Scientist: The target's only tryptophan lies on a strand within a mostly helical site. The protein is an anti-sigma factor antagonist from Streptomyces, and our binder is a nanobody, numbered sequentially along its chain.

Target: MTPIHDADRPARRLRAEQRTAAGIRVVSLHGEIDHNAKDLLRKALGPYDARPAHIVADLGGVTFLDSSGISVFIAAHQQIADAGGWLRIAAPQEAVREVLRLVTVDSVIACYPTLEQALSG

Starting nanobody: EVQLQASGGGLVQAGGSLRLSCAASGSGFVVIYMAWYRQSPGKERELVAKSMGRRKIYADSVKGRFTISNDAAKNTVDLQMNSLKPEDTAVYYCNAPVLPEDSSYVPREDVWGQGTQVTVSS

Predicted complex (target, then binder):
Amino acid sequence: MTPIHDADRPARRLRAEQRTAAGIRVVSLHGEIDHNAKDLLRKALGPYDARPAHIVADLGGVTFLDSSGISVFIAAHQQIADAGGWLRIAAPQEAVREVLRLVTVDSVIACYPTLEQALSG
Amino acid sequence: EVQLQASGGGLVQAGGSLRLSCAASGSGFVVIYMAWYRQSPGKERELVAKSMGRRKIYADSVKGRFTISNDAAKNTVDLQMNSLKPEDTAVYYCNAPVLPEDSSYVPREDVWGQGTQVTVSS
Repeated sequence: MTPIHDADRPARRLRAEQRTAAGIRVVSLHGEIDHNAKDLLRKALGPYDARPAHIVADLGGVTFLDSSGISVFIAAHQQIADAGGWLRIAAPQEAVREVLRLVTVDSVIACYPTLEQALSG
Repeated sequence: EVQLQASGGGLVQAGGSLRLSCAASGSGFVVIYMAWYRQSPGKERELVAKSMGRRKIYADSVKGRFTISNDAAKNTVDLQMNSLKPEDTAVYYCNAPVLPEDSSYVPREDVWGQGTQVTVSS
């Protein structure tokens, strides 16, 4: 088994962990959210038809977000809302927060500076 | 390429109702939200209503009379206009900021539909 180096290191690849806190599913995301992360992100935020889903996407470990990832978040938001739930974004790092603000996604999907704030709503 | 098609305008008497519809079509883009604007002769274009997820935002002049609603399955936004007044006479435009679906980074783009004339006679 050969050690992983540099450009393909798992530290940049998106990881998702989830837990439940007071009926809210917290999806903790780590790494980069780009084109290659779409399927993992979609699965981590789903299933959308389990009603009603209350989901916080914790972006505290996310270092990169582009239009590919934003498209998944918007689609998830719409599907979760259609099923009577909600999706919130928590703790985006400064660069990611600026991307969300620049494209006005923070006006469509509720964004909170901290995980604690996203959980209390 | 995203295109917005607005429809439903027409001539109506004061106190009447109209329903405008805007349909988004095309591929390769995600629509962030949808909105209605209007422009009367000699005035600047103004926001009428904006539908951002569950949030609805209305201009003060139309609150209580107009209702914006979405149909996510049809990718449409409708504007139900009740208790129409002559002051509501304008060309109504739908607008959507969009984002390319599958790109490493692209600034958002605003797409505008062609206007539909609403005329309210007294």

What kind of evidence do we have?

Colleague: Every structure and outcome here is computed, with nothing measured. Each round is compared with the baseline, the best design so far.

Scientist: The first mutation is L99N, in the nanobody's CDR3. The leucine rests against target S67, I70 and V103. What happens?

Colleague: A large predicted loss, with no reliable pose. Asparagine is similar in size but polar, so it probably suits that greasy patch poorly.

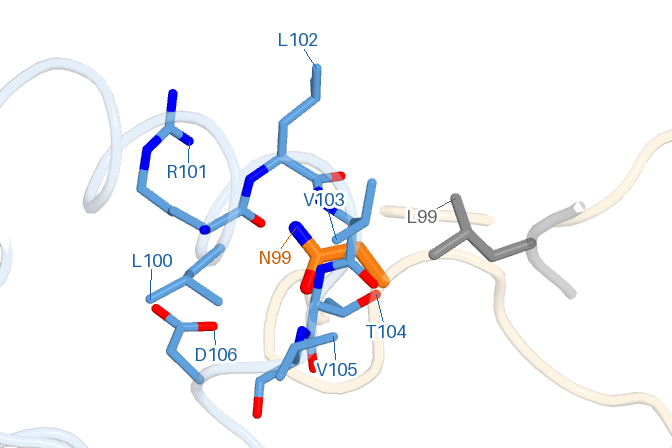
L99N overlaid on the earlier pose near target L102, V103 and V105, with the old side chain gray, the new one orange and target residues blue. These views use one predicted model apiece and draw its polar contacts as dashes; the description keeps to bonds found in a majority of the models.

Scientist: Next come Y33N in CDR1 and R55Y in CDR2. The tyrosine packs against target V108, while the arginine just grazes target S107.

Colleague: The modelled interaction gets much weaker, and the pose is uncertain. Removing the aromatic cover from that valine may hurt, but either mutation could be responsible.

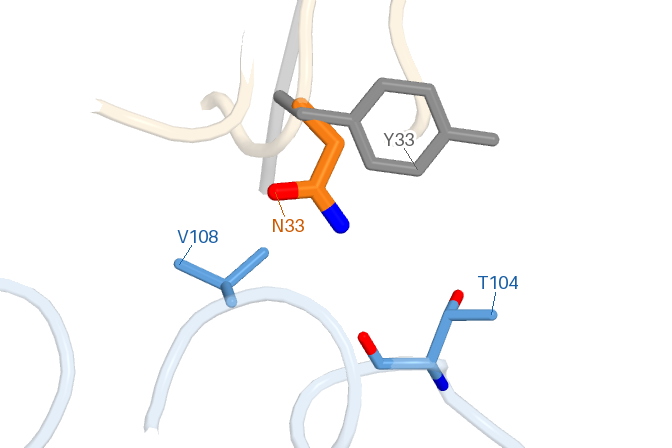
Y33N overlaid on the earlier pose, with target T104 and V108.

Scientist: How about M52L in CDR2 with S104P in CDR3? The methionine leans on target S107, and the serine skims target F64 and D66.

Colleague: That pair is a predicted gain and becomes the baseline. L52 only brushes target S107 and V108, and P104 keeps the serine's faint contacts. Nearby, nanobody Y105 gains a backbone-to-backbone hydrogen bond with target S67, and nanobody V106 settles against target V103. Proline may stiffen the loop in a useful shape, though neither mutation is isolated.

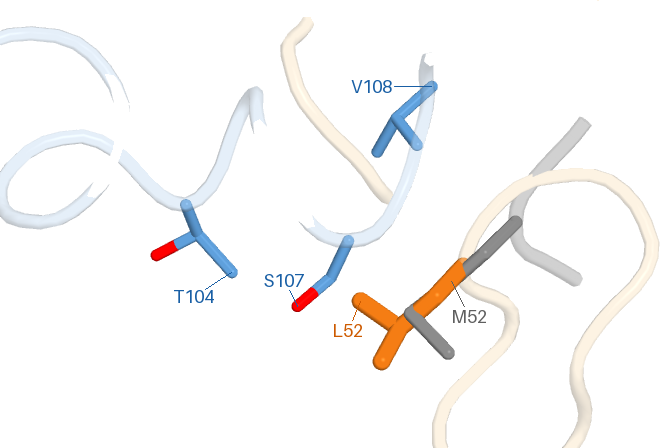
M52L beside target T104, S107 and V108.

Scientist: Now R55K in CDR2 and D110E in CDR3. Neither old residue has a lasting contact with the target.

Colleague: The modelled interaction gets stronger, so both are carried forward. The new residues keep the same charges and make no lasting contact either. Nanobody V106 now reaches target I70, but the contacts don't show how these mutations help.

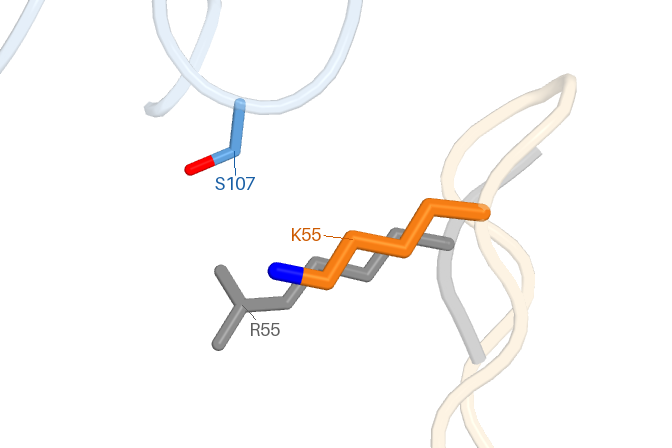
R55K with target S107.

Scientist: What about L52I with L99E? In this baseline, L52 packs against target S107 and V108, and L99 against target I70 and V103.

Colleague: Predicted binding falls sharply, leaving no trustworthy pose. Burying a carboxylate among hydrophobic side chains is costly, which would fit the asparagine result at 99. The isoleucine may contribute too.

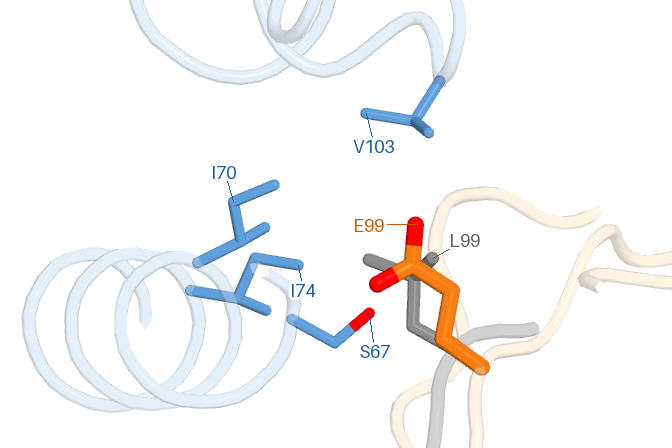
L99E overlaid on the earlier pose, among target S67, I70, I74 and V103.

Scientist: Then P104S and Y105S, both in CDR3. The proline grazes target F64 and D66, and the tyrosine's backbone hydrogen-bonds to target S67.

Colleague: The predicted loss is large, and the nanobody has no dependable placement. Serine can make the same backbone bonds, so adjacent serines may simply leave the loop too flexible to present them.

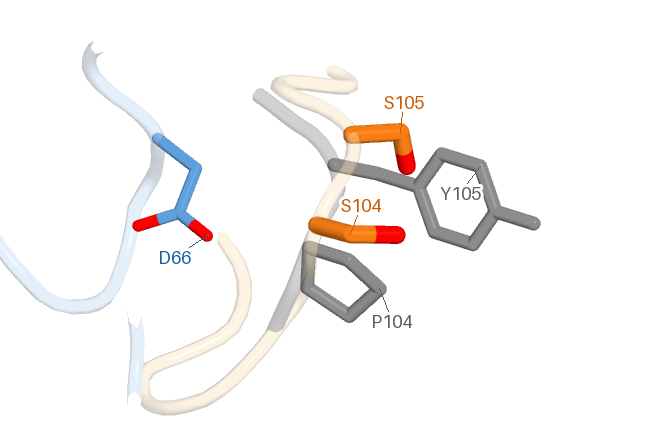
P104S and Y105S near target D66.

Scientist: I32L comes alone, in CDR1. The isoleucine sits against target V103.

Colleague: The modelled interaction becomes far weaker, with no clear pose. These residues are isomers, so shape is the likely issue. Isoleucine branches closer to the backbone, which may fit the target or support the nanobody's loop better.

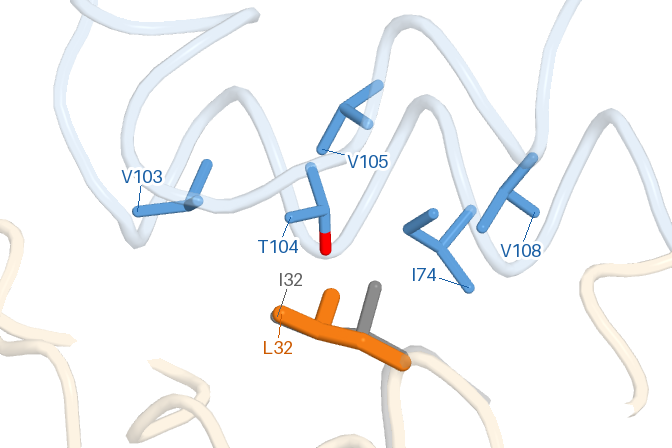
I32L with target I74, V103, V105 and V108.

Scientist: And L99Q with Y105R? That replaces the leucine on target I70 and V103, and the tyrosine whose backbone binds target S67.

Colleague: It brings a large predicted loss and no convincing pose. Glutamine is another polar group in a hydrophobic spot, consistent with the other substitutions at 99, although the arginine's share is unknown.

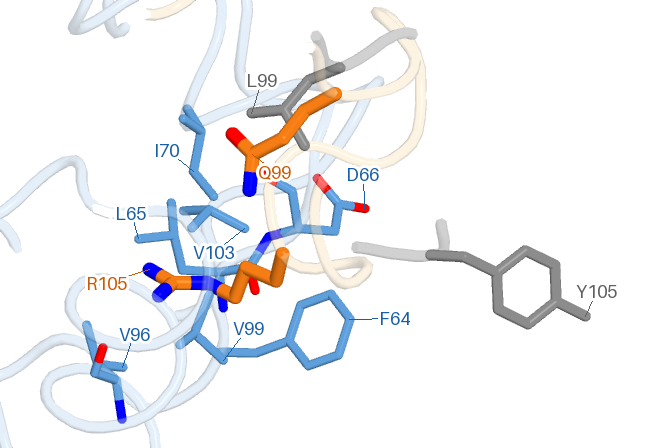
L99Q and Y105R overlaid on the earlier pose, near target F64, D66, I70 and V103.

Scientist: In CDR2 we have L52V and R54Y. The leucine contacts target S107 and V108, and the arginine hydrogen-bonds to the backbone of target G85.

Colleague: Together they make the modelled interaction much weaker, and the pose is unresolved. Valine has less reach, and tyrosine lacks arginine's flexible hydrogen-bond donor. Either could matter.

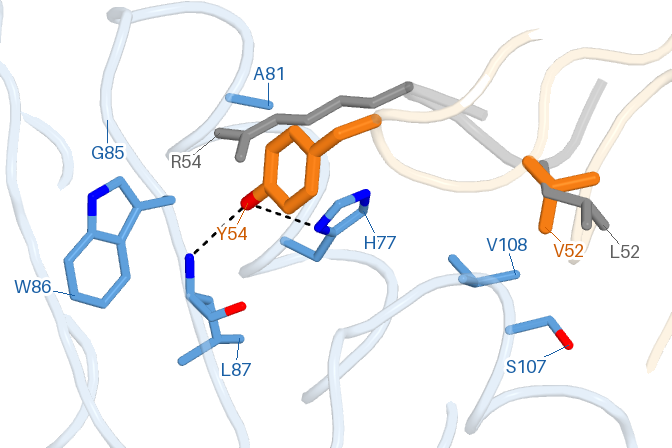
L52V and R54Y with target G85, W86, S107 and V108.

Scientist: What does S103V do in CDR3? The serine's backbone hydrogen-bonds with target S67 and S68.

Colleague: By itself it causes a large predicted loss, without a credible pose. Where backbones approach this closely, a branched side chain may crowd the contact or disfavor the loop's bend.

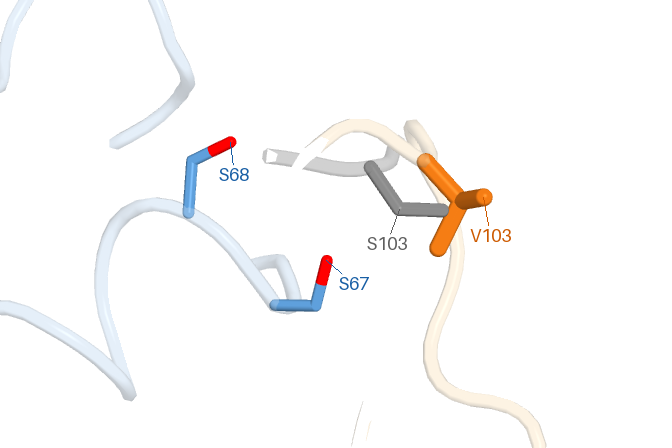
S103V beside target S67 and S68.

Scientist: Also in CDR3, take E101R and V106F. The glutamate's backbone bonds to target K38 and S71, and the valine nestles among target D66, I70, V99 and V103.

Colleague: The modelled interaction is much weaker, and no pose is well supported. Arginine brings positive charge near the target's lysine, and phenylalanine may overfill the valine's space. We can't separate those explanations.

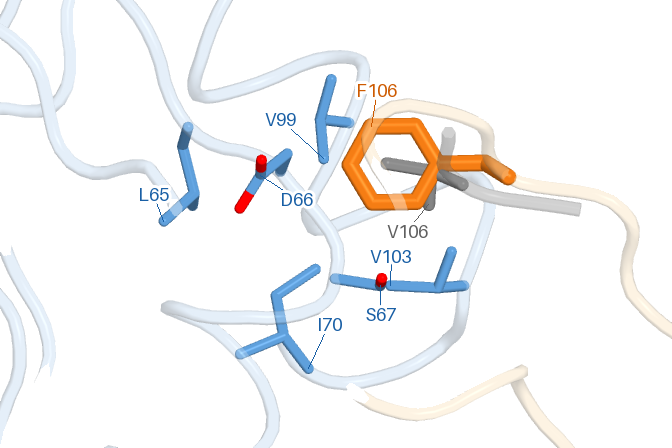
V106F among target D66, I70, V99 and V103.

Scientist: Suppose L52K comes with Y105T. Again the old contacts are the leucine's with target S107 and V108, and the tyrosine's backbone bonds to target S67.

Colleague: That is a predicted loss. K52 keeps target S107 but loses V108, while T105 preserves the backbone bonds. Nanobody R108 gains packing on target V103, but nanobody Y33, P100 and V106 lose target T104, S67 and I70, respectively. The reduced packing may explain the result.

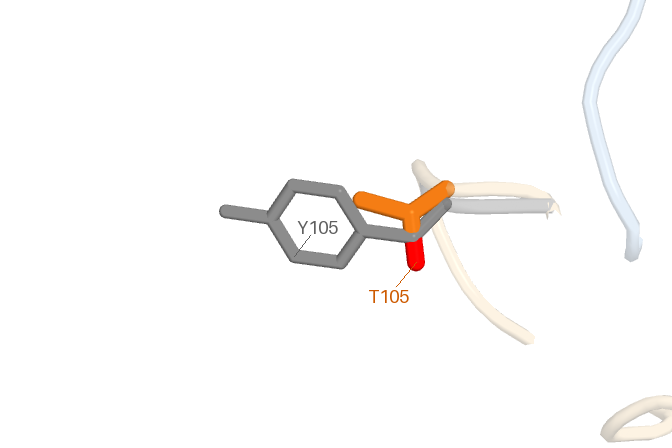
Y105T, with no target residue close enough to be drawn.

Scientist: Now R54Y is paired with P100L in CDR3. The arginine bonds to target G85, and the proline packs against target S67.

Colleague: We get a large predicted loss, with the pose in doubt. Both variants containing Y54 fare badly, which casts suspicion on it, but removing the proline could also loosen CDR3.

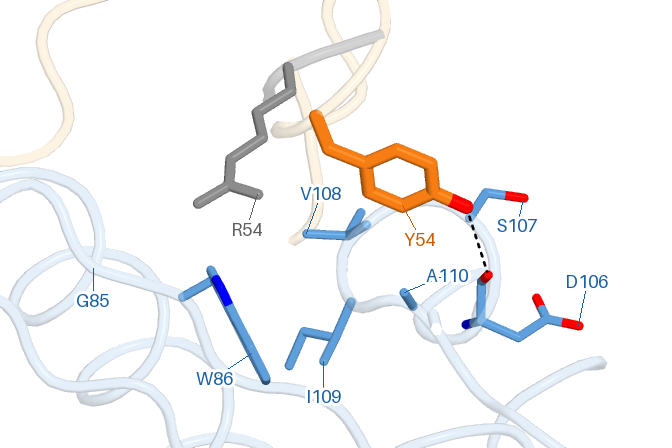
R54Y near target G85, W86, S107 and V108.

Scientist: And L52M with Y105D? These replace the same leucine on target S107 and V108, and the same tyrosine bonded to target S67.

Colleague: The modelled interaction weakens greatly. M52 packs only on target S107, and D105 retains the backbone bonds. Nanobody L99, S103 and V106 gain contacts with target S67, while P100 loses its own. Nanobody L99 also leaves target V103, and E101 loses its bond to target K38. Aspartate near target D66 might be unfavorable, but it isn't tested alone. Keeping those backbone bonds is apparently not enough.

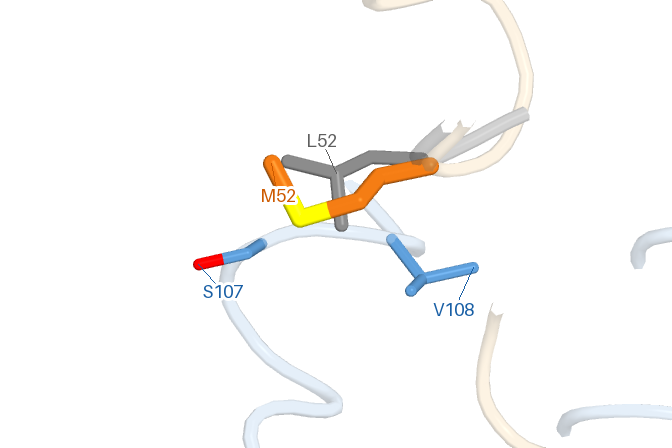
L52M beside target S107 and V108.

Scientist: What about P107Y in CDR3? The proline makes only glancing contact with target S67 and V103.

Colleague: It gives a large predicted gain and is kept. The tyrosine touches the same residues just as lightly. However, nanobody R108 now packs on target V103 and hydrogen-bonds to T104, and nanobody L99 trades target V103 for S67. Nanobody Y33 loses target T104, and Y105 loses its backbone-to-backbone bond with target S67. The benefit seems indirect, perhaps from letting the loop settle differently.

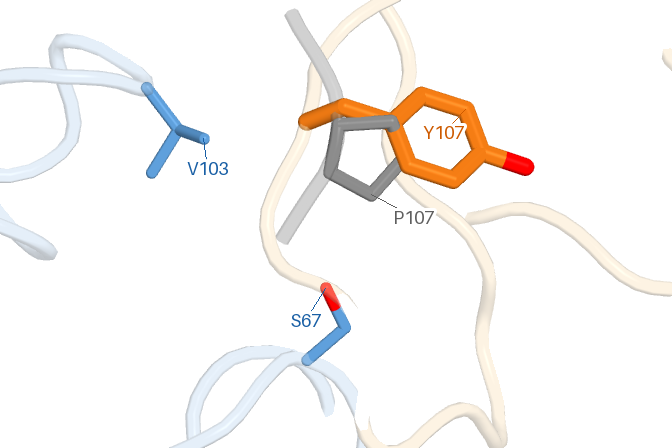
P107Y with target S67 and V103.

Scientist: Which design comes out best overall?

Colleague: That last one, carrying M52L, R55K, S104P, P107Y and D110E. Its predicted binding is far stronger than the start's, and its modelled interface is confident.

Final nanobody: EVQLQASGGGLVQAGGSLRLSCAASGSGFVVIYMAWYRQSPGKERELVAKSLGRKKIYADSVKGRFTISNDAAKNTVDLQMNSLKPEDTAVYYCNAPVLPEDSPYVYREEVWGQGTQVTVSS

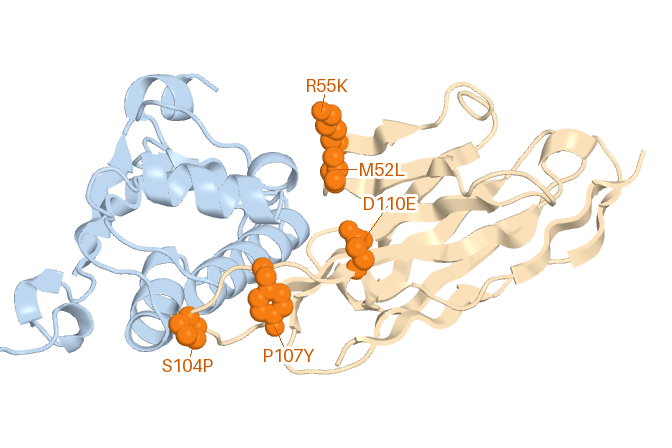
The whole final complex, with the target pale blue, the nanobody pale orange and side chains that differ from the start as orange spheres.

Scientist: So what does this target want from a binder?

Colleague: The predictions favor well-fitted hydrophobic side chains on its helices: nanobody L99 and V106 against target I70, I32 against target V103 and V105, and Y33 against target V108. They also favor a CDR3 whose backbone meets target S67, S68 and S71, with a small serine at nanobody 103. Around that core, nanobody D102 forms a salt bridge with target K38, R54 bonds to target G85, and R108 to target T104, though their separate contributions are untested.

Tyrosine is favored over proline at nanobody 107, and the best design has leucine at 52, proline at 104 and tyrosine at 105. The clearest things to avoid in the nanobody are a polar residue at 99, leucine at 32 and valine at 103. On paired evidence only, the predictions also discourage replacing R54 or Y105, or enlarging V106.